# Side-chain substitutions in a minibinder against a DinB-like protein

The target is the DinB-like domain-containing protein from a Chloroflexota bacterium.

Target sequence: MMQTVDTILDKLDDTREQLLIAIEMLPDEALLEENAIGRFSLADVLAIQAAWEAELVTGLMHLDQGKQPERLLAALADPQTYHQQRYIENKDRSLDSIFNNYQQVRVQVEEWLEEFSEKALNDPQHYPFFKGKSLVKIMGEVTWEQEAQYVSPFSAFAQLWIDSHDAATMTAAAFMPLADLGTENK

Starting binder: SLIYYIIRKYFSDEDLDDEEEEEIYRMLKRIIFGDDDDDDDDDLDFDNMTSNQQIEVLNLVHKLRESLR

Co-folded model of the target and the binder:
């Protein structure tokens, strides 16, 4: 399907909005809770997403220079290793720093789009090193398609976290008899 | 040149000497235009940066490109 800059921007915005809505009610401690998505926190996933989009922007800059986007191609060739390396690199960063990067790099993805013709974006033969994928297909894989996969698990984690920390639920848990918890019954 | 104008505009409070200014110029020129004479032993490539540092450099490059338009 042929994409225009406007349809690409809509896809970027729509999935990003869905993902951010899924976590908008969560406090910082929920976003930092380990093992929310596999072994990652939600914050880890956002930092990894920002790193992917940094590789995309770097790749777009190199394509604009007539160069092969080597970093992007390497990441695409072994995404599991890429995810682990970026997790280790970012695991001690503050939420504010992570969100700043996450938002800032997306602005650049959107602005670099204007440097590419619709032929360059859509023709799957325009960049042969993408092996039959158009540039827009590559862009979608590292942005809206990847974020769309996170919307459901983010929403599920957020609901579970809120339910387990609901004031009414916590009040009920606080009134539980300690007899069942304090027995030395082995 | 326009790159030197940008250096003076954004780095004027840094009190740069001539050598420092030239290093920043070469870094920016390489990042923006992909200088073909650049060799691989330069310490200022993305392979030695964290993703956070990469994003910060990309933000700077973008601002400079917008100023050159």
């Amino acid at each position: 399907m042929m994409q225009t800059v406007d349809t690409i921007l809509d896809k970027l915005d729509d999935t990003r909005e869905q993902l951010l809505i899924a976590i908008e009610m969560l406090p910082d401690e929920a976003l930092l809770e380990e093992n929310a998505i596999g072994r990652f926190s939600l914050a880890d996933v956002l930092a990894i997403q920002a790193a992917w989009e940094a590789e995309l922007v770097t790749g777009l800059m190199h394509l604009d220079q007539g160069k092969q986007p080597e970093r992007l191609l390497a990441a695409l060739a072994d995404p599991q290793t890429y995810h682990q390396q970026r997790y280790i690199e970012n695991k001690d960063r503050s939420l504010d720093s992570i969100f700043n990067n996450y938002q800032q790099v997306r602005v650049q993805v959107e602005e670099w789009l204007e440097e590419f013709s619709e032929k360059a974006l859509n023709d799957p033969q325009h960049y042969p090193f993408f092996k039959g994928k158009s540039l827009v297909k590559i862009m979608g894989e590292v942005t809206w398609e990847q974020e769309a996969q996170y919307v459901s698990p983010f929403s599920a984690f957020a609901q579970l976290w809120i339910d387990s920390h609901d004031a009414a639920t916590m009040t009920a848990a606080a009134f539980m008899p300690l007899a069942d918890l304090g027995t030395e019954n082995k | 040149s326009l790159i030197y104008y940008i250096i003076r505009k954004y780095f004027s409070d840094e009190d740069l000497d001539d050598e420092e200014e030239e290093e920043i110029y070469r870094m920016l020129k390489r990042i923006i235009f992909g200088d073909d004479d650049d060799d691989d032993d330069d310490d200022l490539d993305f392979d030695n940066m964290t993703s956070n540092q990469q994003i910060e450099v990309l933000n700077l490059v973008h601002k400079l490109r917008e100023s050159l338009r």

All structures and binding outcomes here are computational predictions, and none has been measured.

## Step 1: N59D

Binder N59, in helix 3, rests against target Q104. The predicted grip of the N59D variant neither tightens nor loosens. Aspartate only grazes Q104, suggesting that the original contact contributes little. The starting design remains the running best.

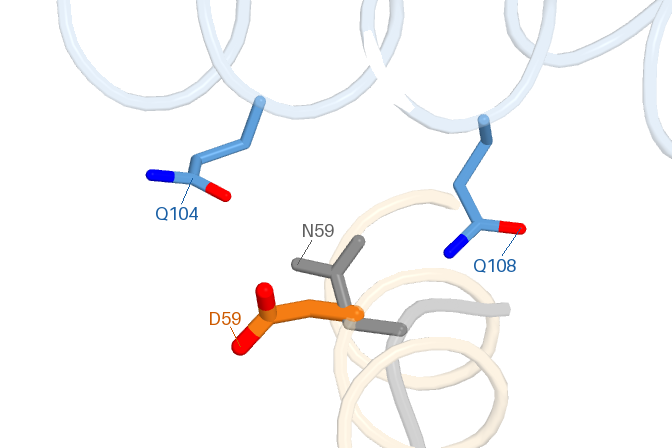
N59D near target Q104 and Q108, with the old side chain gray, the new one orange and target residues blue. These views use one predicted model apiece and draw its polar contacts as dashes; a bond that most other predictions lack is treated as absent in the text.

## Step 2: F46Q

Binder loop residue F46 lies against target T58 and R71, with a backbone hydrogen bond to R71. F46Q, compared with the running best, is predicted to reduce affinity. The variant cannot be placed reliably, but glutamine may lack the ring's packing surface. F46 stays.

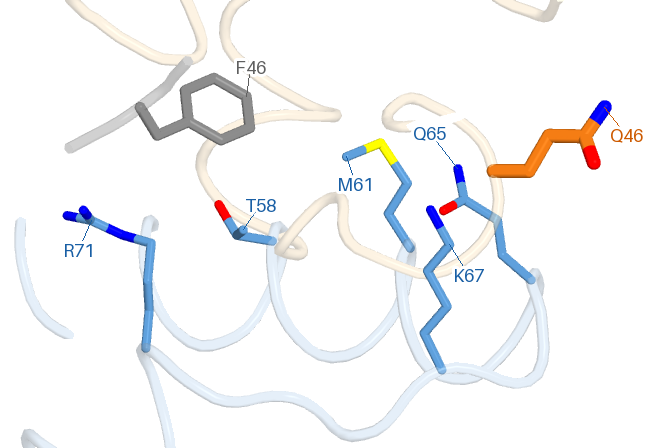
F46Q laid onto the earlier design's pose, near target T58, M61 and R71.

## Step 3: S51E

S51, in binder helix 3, touches target A51 and hydrogen-bonds to E89 and N90. The computed effect of S51E on binding is strongly negative. Its geometry is uncertain, though a longer, acidic side chain could crowd the site and repel E89. S51 stays.

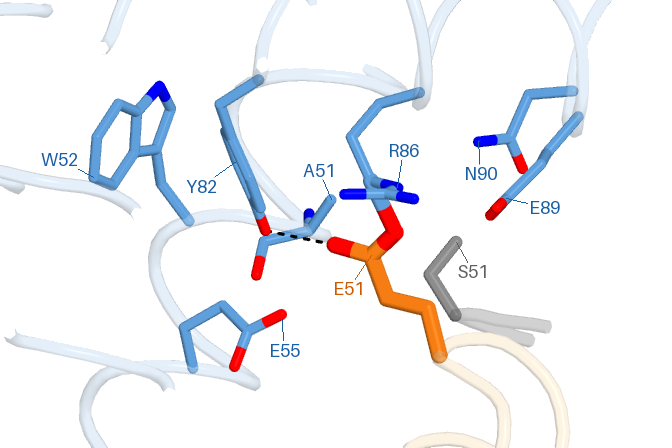
S51E among target A51, E55, R86, E89 and N90.

## Step 4: T50L

Binder loop residue T50 leans on target E89. For binding, T50L is predicted to be neutral. Leucine keeps that contact, so the hydroxyl seems dispensable. Elsewhere, binder helix 1 gains packing while S51 and N52 lose hydrogen bonds. The substitution is not carried forward.

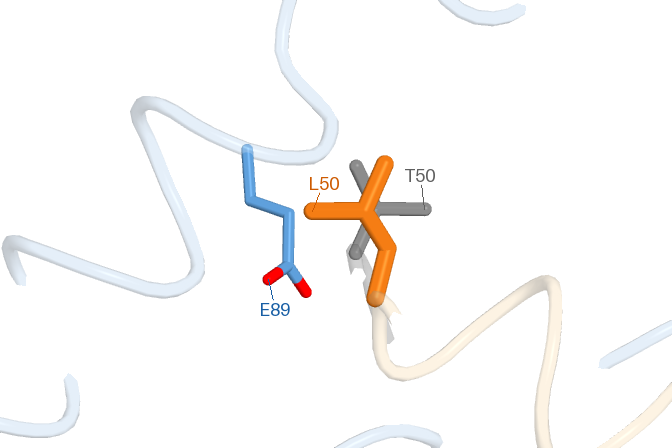
T50L beside target E89.

## Step 5: I55F

I55, in binder helix 3, nestles among target A50, A54, N101 and V105. Carrying I55F, the binder is expected to bind worse than the running best. No dependable pose emerges; the ring may be too bulky for this space between target helices. I55 stays.

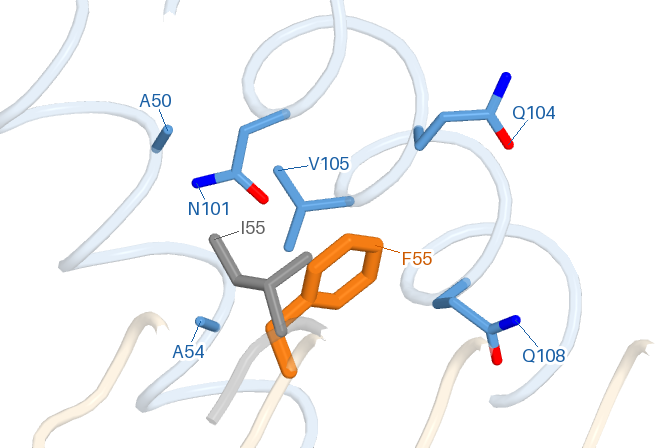
I55F among target A50, A54, N101 and V105.

## Step 6: L58M+N59T

In binder helix 3, L58 touches target A54 and V57, and N59 touches Q104. The modelled grip of the L58M+N59T variant tightens greatly, making it the running best.

M58 keeps target V57 and reaches M61 and Q108, while T59 stays against Q104. In helix 1, binder L2 gains target M61, and binder Y5 gains D64 and W112. Flexible methionine may fit this surface better, but the substitutions arrive together and neither can take sole credit.

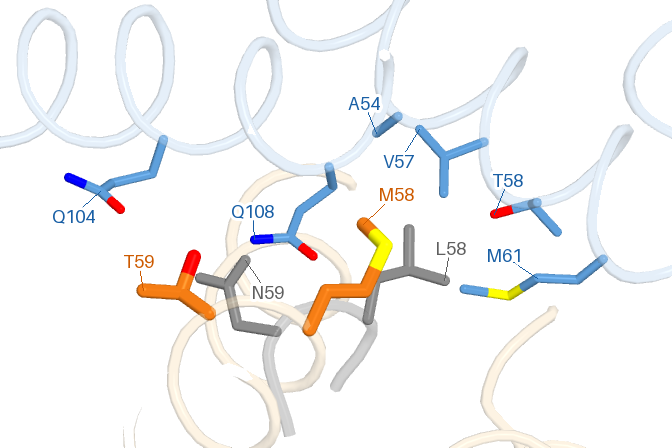
L58M+N59T with target A54, V57, M61, Q104 and Q108.

## Step 7: D47N

Binder loop residue D47 now hydrogen-bonds to target H62 and meets R71 through packing and a backbone hydrogen bond. D47N, compared with the running best, is predicted to reduce affinity sharply. Asparagine retains only the backbone bond, and binder helix 1 loses some packing. Because the side chains are similar in size, the negative charge probably matters near R71. D47 stays.

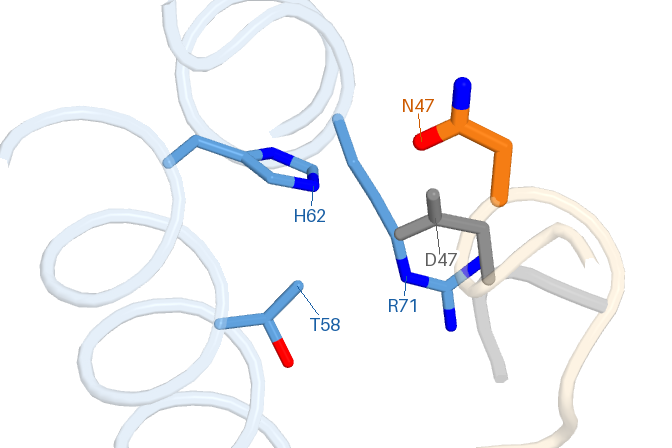
D47N near target T58, H62 and R71.

## Step 8: M58V

Binder M58 spans target V57, M61 and Q108. The predicted effect of M58V on binding is strongly negative. Valine touches the same residues, so local contacts do not explain the drop. Binder Y5, K9 and Y10 lose contacts, however, hinting that a short, branched side chain changes how helix 1 sits. M58 stays.

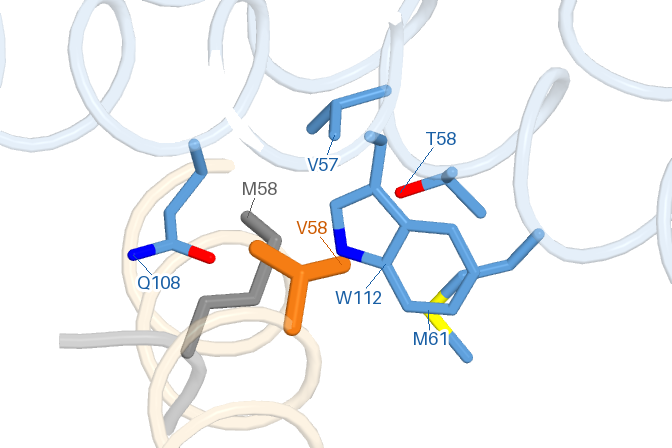
M58V with target V57, M61, Q108 and W112.

## Step 9: D47T

Binder D47 links the loop to target H62 and R71. For binding, D47T is computed to be highly detrimental. Threonine keeps only the backbone bond to R71, and binder M58 loses target M61. As with asparagine, a neutral polar group seems a poor replacement for the carboxylate. D47 stays.

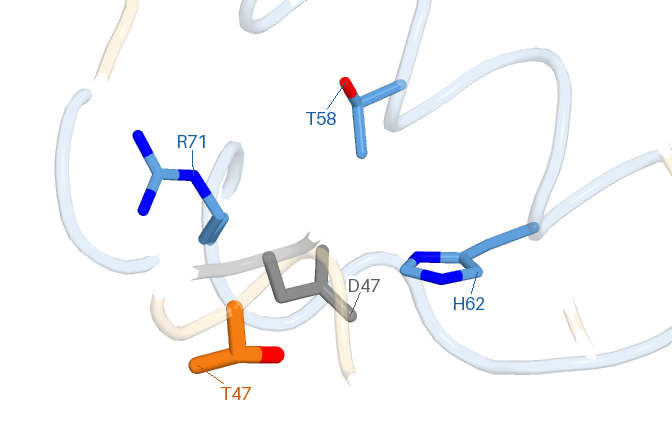
D47T near target T58, H62 and R71.

## Step 10: K9Q

K9, in binder helix 1, forms salt bridges with target D64 and E115 and lies along W112. Carrying K9Q, the binder is predicted to bind far worse than the running best. Glutamine makes only a backbone hydrogen bond to target Q65. Losing the charge plausibly frees helix 1 from its acidic anchors. K9 stays.

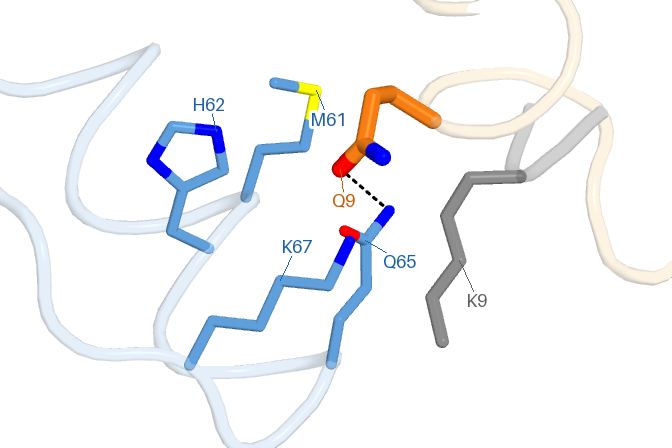
K9Q, with the old binder laid onto the new pose, near target M61, H62, Q65 and K67.

## Step 11: N52E

N52, in binder helix 3, sits against target R93. The modelled grip of the N52E variant loosens greatly. Glutamate gains a salt bridge to R93, yet binder L2 and I6 lose target M61, and binder Y10 loses its hydrogen bond to Q108. The ion pair may not repay those losses. N52 stays.

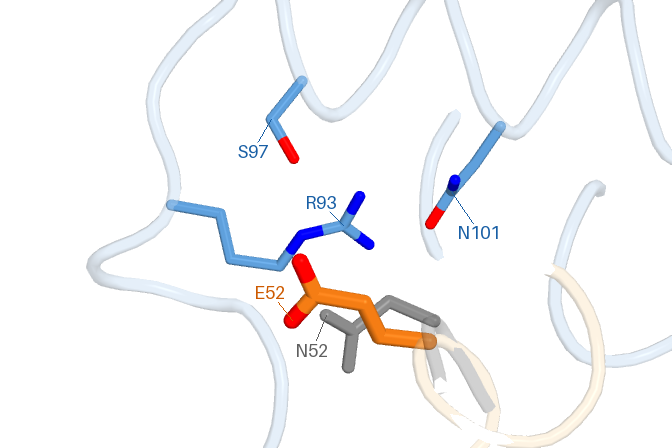
N52E near target R93, S97 and N101.

## Step 12: F46V

Binder F46 now covers target T58 and M61. F46V, compared with the running best, is predicted to reduce affinity severely. The new contacts are uncertain, but alongside F46Q this suggests that the site needs a large or aromatic group, beyond hydrophobicity alone. F46 stays.

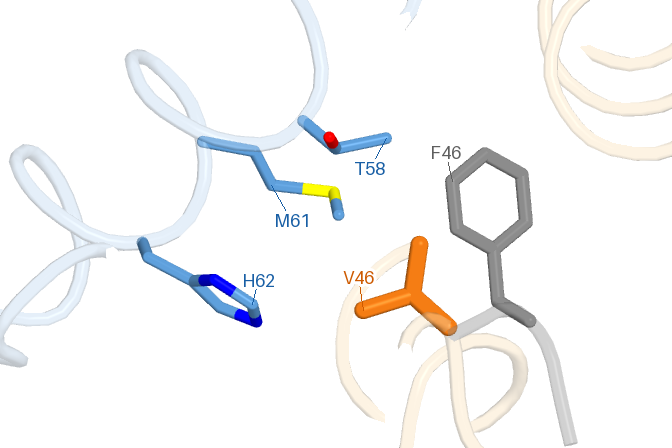
F46V near target T58, M61 and H62.

## Step 13: N52D

Binder N52 has target R93 as its partner. The computed effect of N52D on binding is strongly negative. There is no trustworthy pose to inspect, but aspartate nearly matches asparagine in shape, which points to charge as the cause. N52 stays.

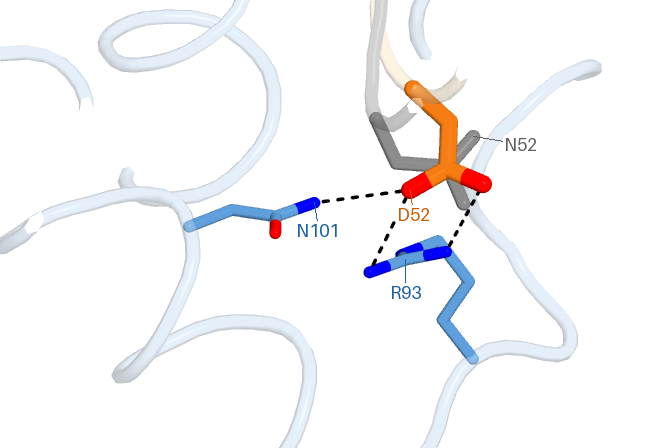
N52D beside target R93 and N101.

## Step 14: L2M

L2, at the start of binder helix 1, touches target M61. For binding, L2M is predicted to be beneficial. Methionine keeps M61 and extends to target H62 and Q65, while binder M49 and Q54 gain hydrogen bonds. The longer, unbranched chain probably follows the target helix more closely. This variant becomes the running best.

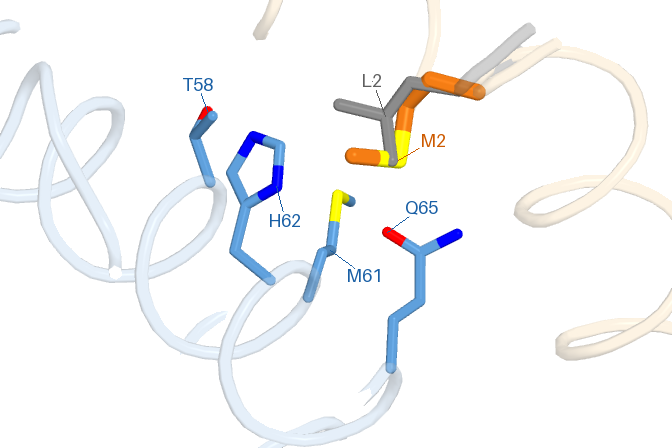
L2M with target M61, H62 and Q65.

## Step 15: N52D

With M2 in place, binder N52 touches target R93 and hydrogen-bonds to N90, R93 and N101. Carrying N52D, the binder is expected to bind far worse than the running best. Aspartate forms a salt bridge with R93 and keeps the N101 bond, but loses N90. A carboxylate cannot donate hydrogen bonds and is costlier to strip of water, which may outweigh the ion pair. N52 stays.

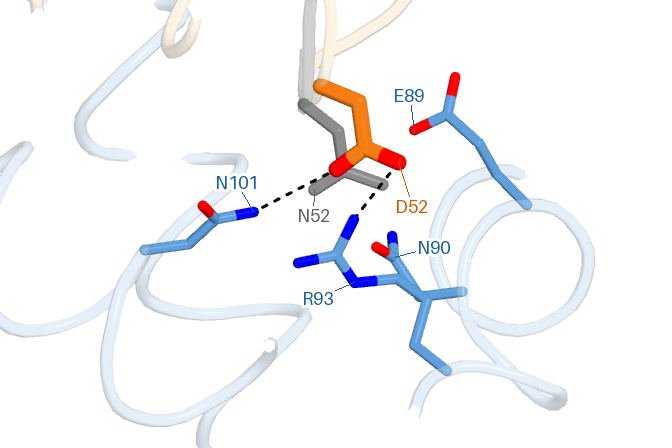
N52D among target E89, N90, R93 and N101.

## Step 16: K9F+N52E

Binder K9 pairs with target D64 and E115 and touches W112, while binder N52 bonds to N90, R93 and N101. The predicted grip of the K9F+N52E variant loosens greatly.

F9 contacts target W112 and E115 without salt bridges. E52 pairs with target R93 and hydrogen-bonds to S97, giving up N90 and N101. Either substitution could be responsible, and neither is kept.

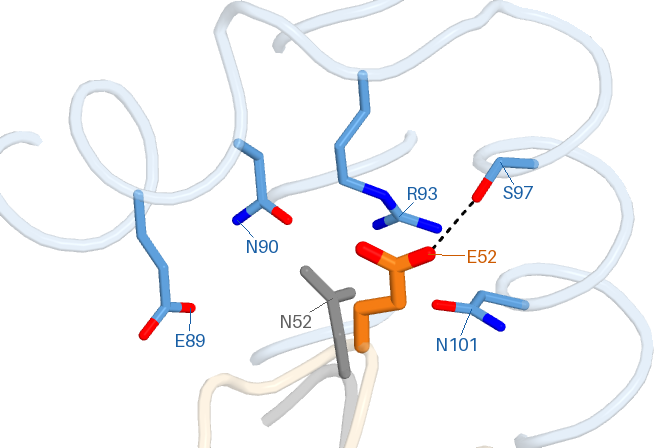
N52E among target N90, R93, S97 and N101.

## Step 17: F46W

Binder F46 lies across target T58 and M61. F46W, compared with the running best, is predicted to enhance affinity. Tryptophan hydrogen-bonds to T58 in place of the earlier packing, and binder D47 trades its bond to target H62 for a salt bridge with R71. An aromatic group that also donates a hydrogen bond seems to suit this site. The substitution is kept.

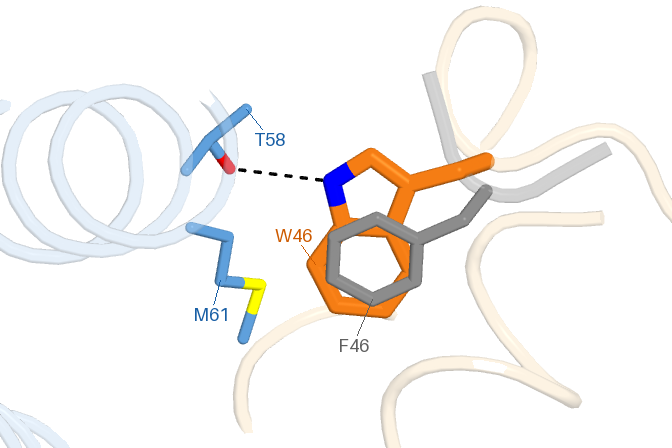
F46W beside target T58 and M61.

## The final design

The overall best carries L2M+F46W+L58M+N59T and is predicted to bind far better than the start, with a confidently modelled interface.

Final binder: SMIYYIIRKYFSDEDLDDEEEEEIYRMLKRIIFGDDDDDDDDDLDWDNMTSNQQIEVMTLVHKLRESLR

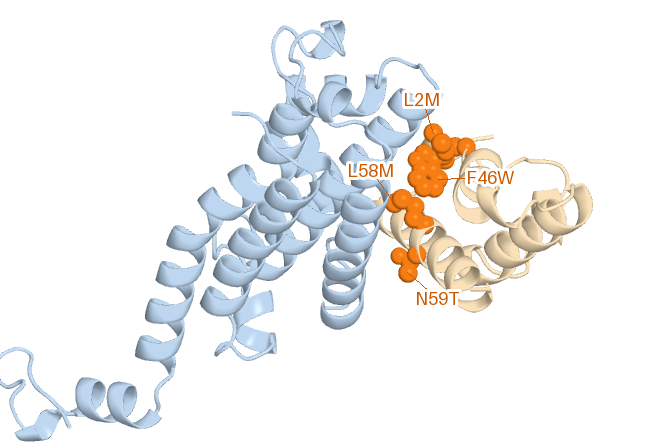
The final complex, with the target pale blue, the binder pale orange and side chains that differ from the start as orange spheres.

## What this target wants

The predictions favor a nonpolar center fitted to the target's helices: binder I55 among target A50, A54 and V105, and flexible methionines at binder positions 2 and 58 around target M61. Binder position 46 favors an aromatic side chain near target T58, with tryptophan the best tried.

Around that center, they favor complementary charges, with binder K9 facing target D64 and E115, and binder D47 facing target R71. Binder Y5 and Y10 also contact target W112, though neither is varied. Positions 51 and 52 favor small, neutral polar residues, while 50 and 59 appear more tolerant.

The predictions argue against phenylalanine at 55, valine at 58, smaller nonaromatic residues at 46, removing the charge at 9 or 47, and acids at 51 or 52, even when position 52 gains a salt bridge with target R93.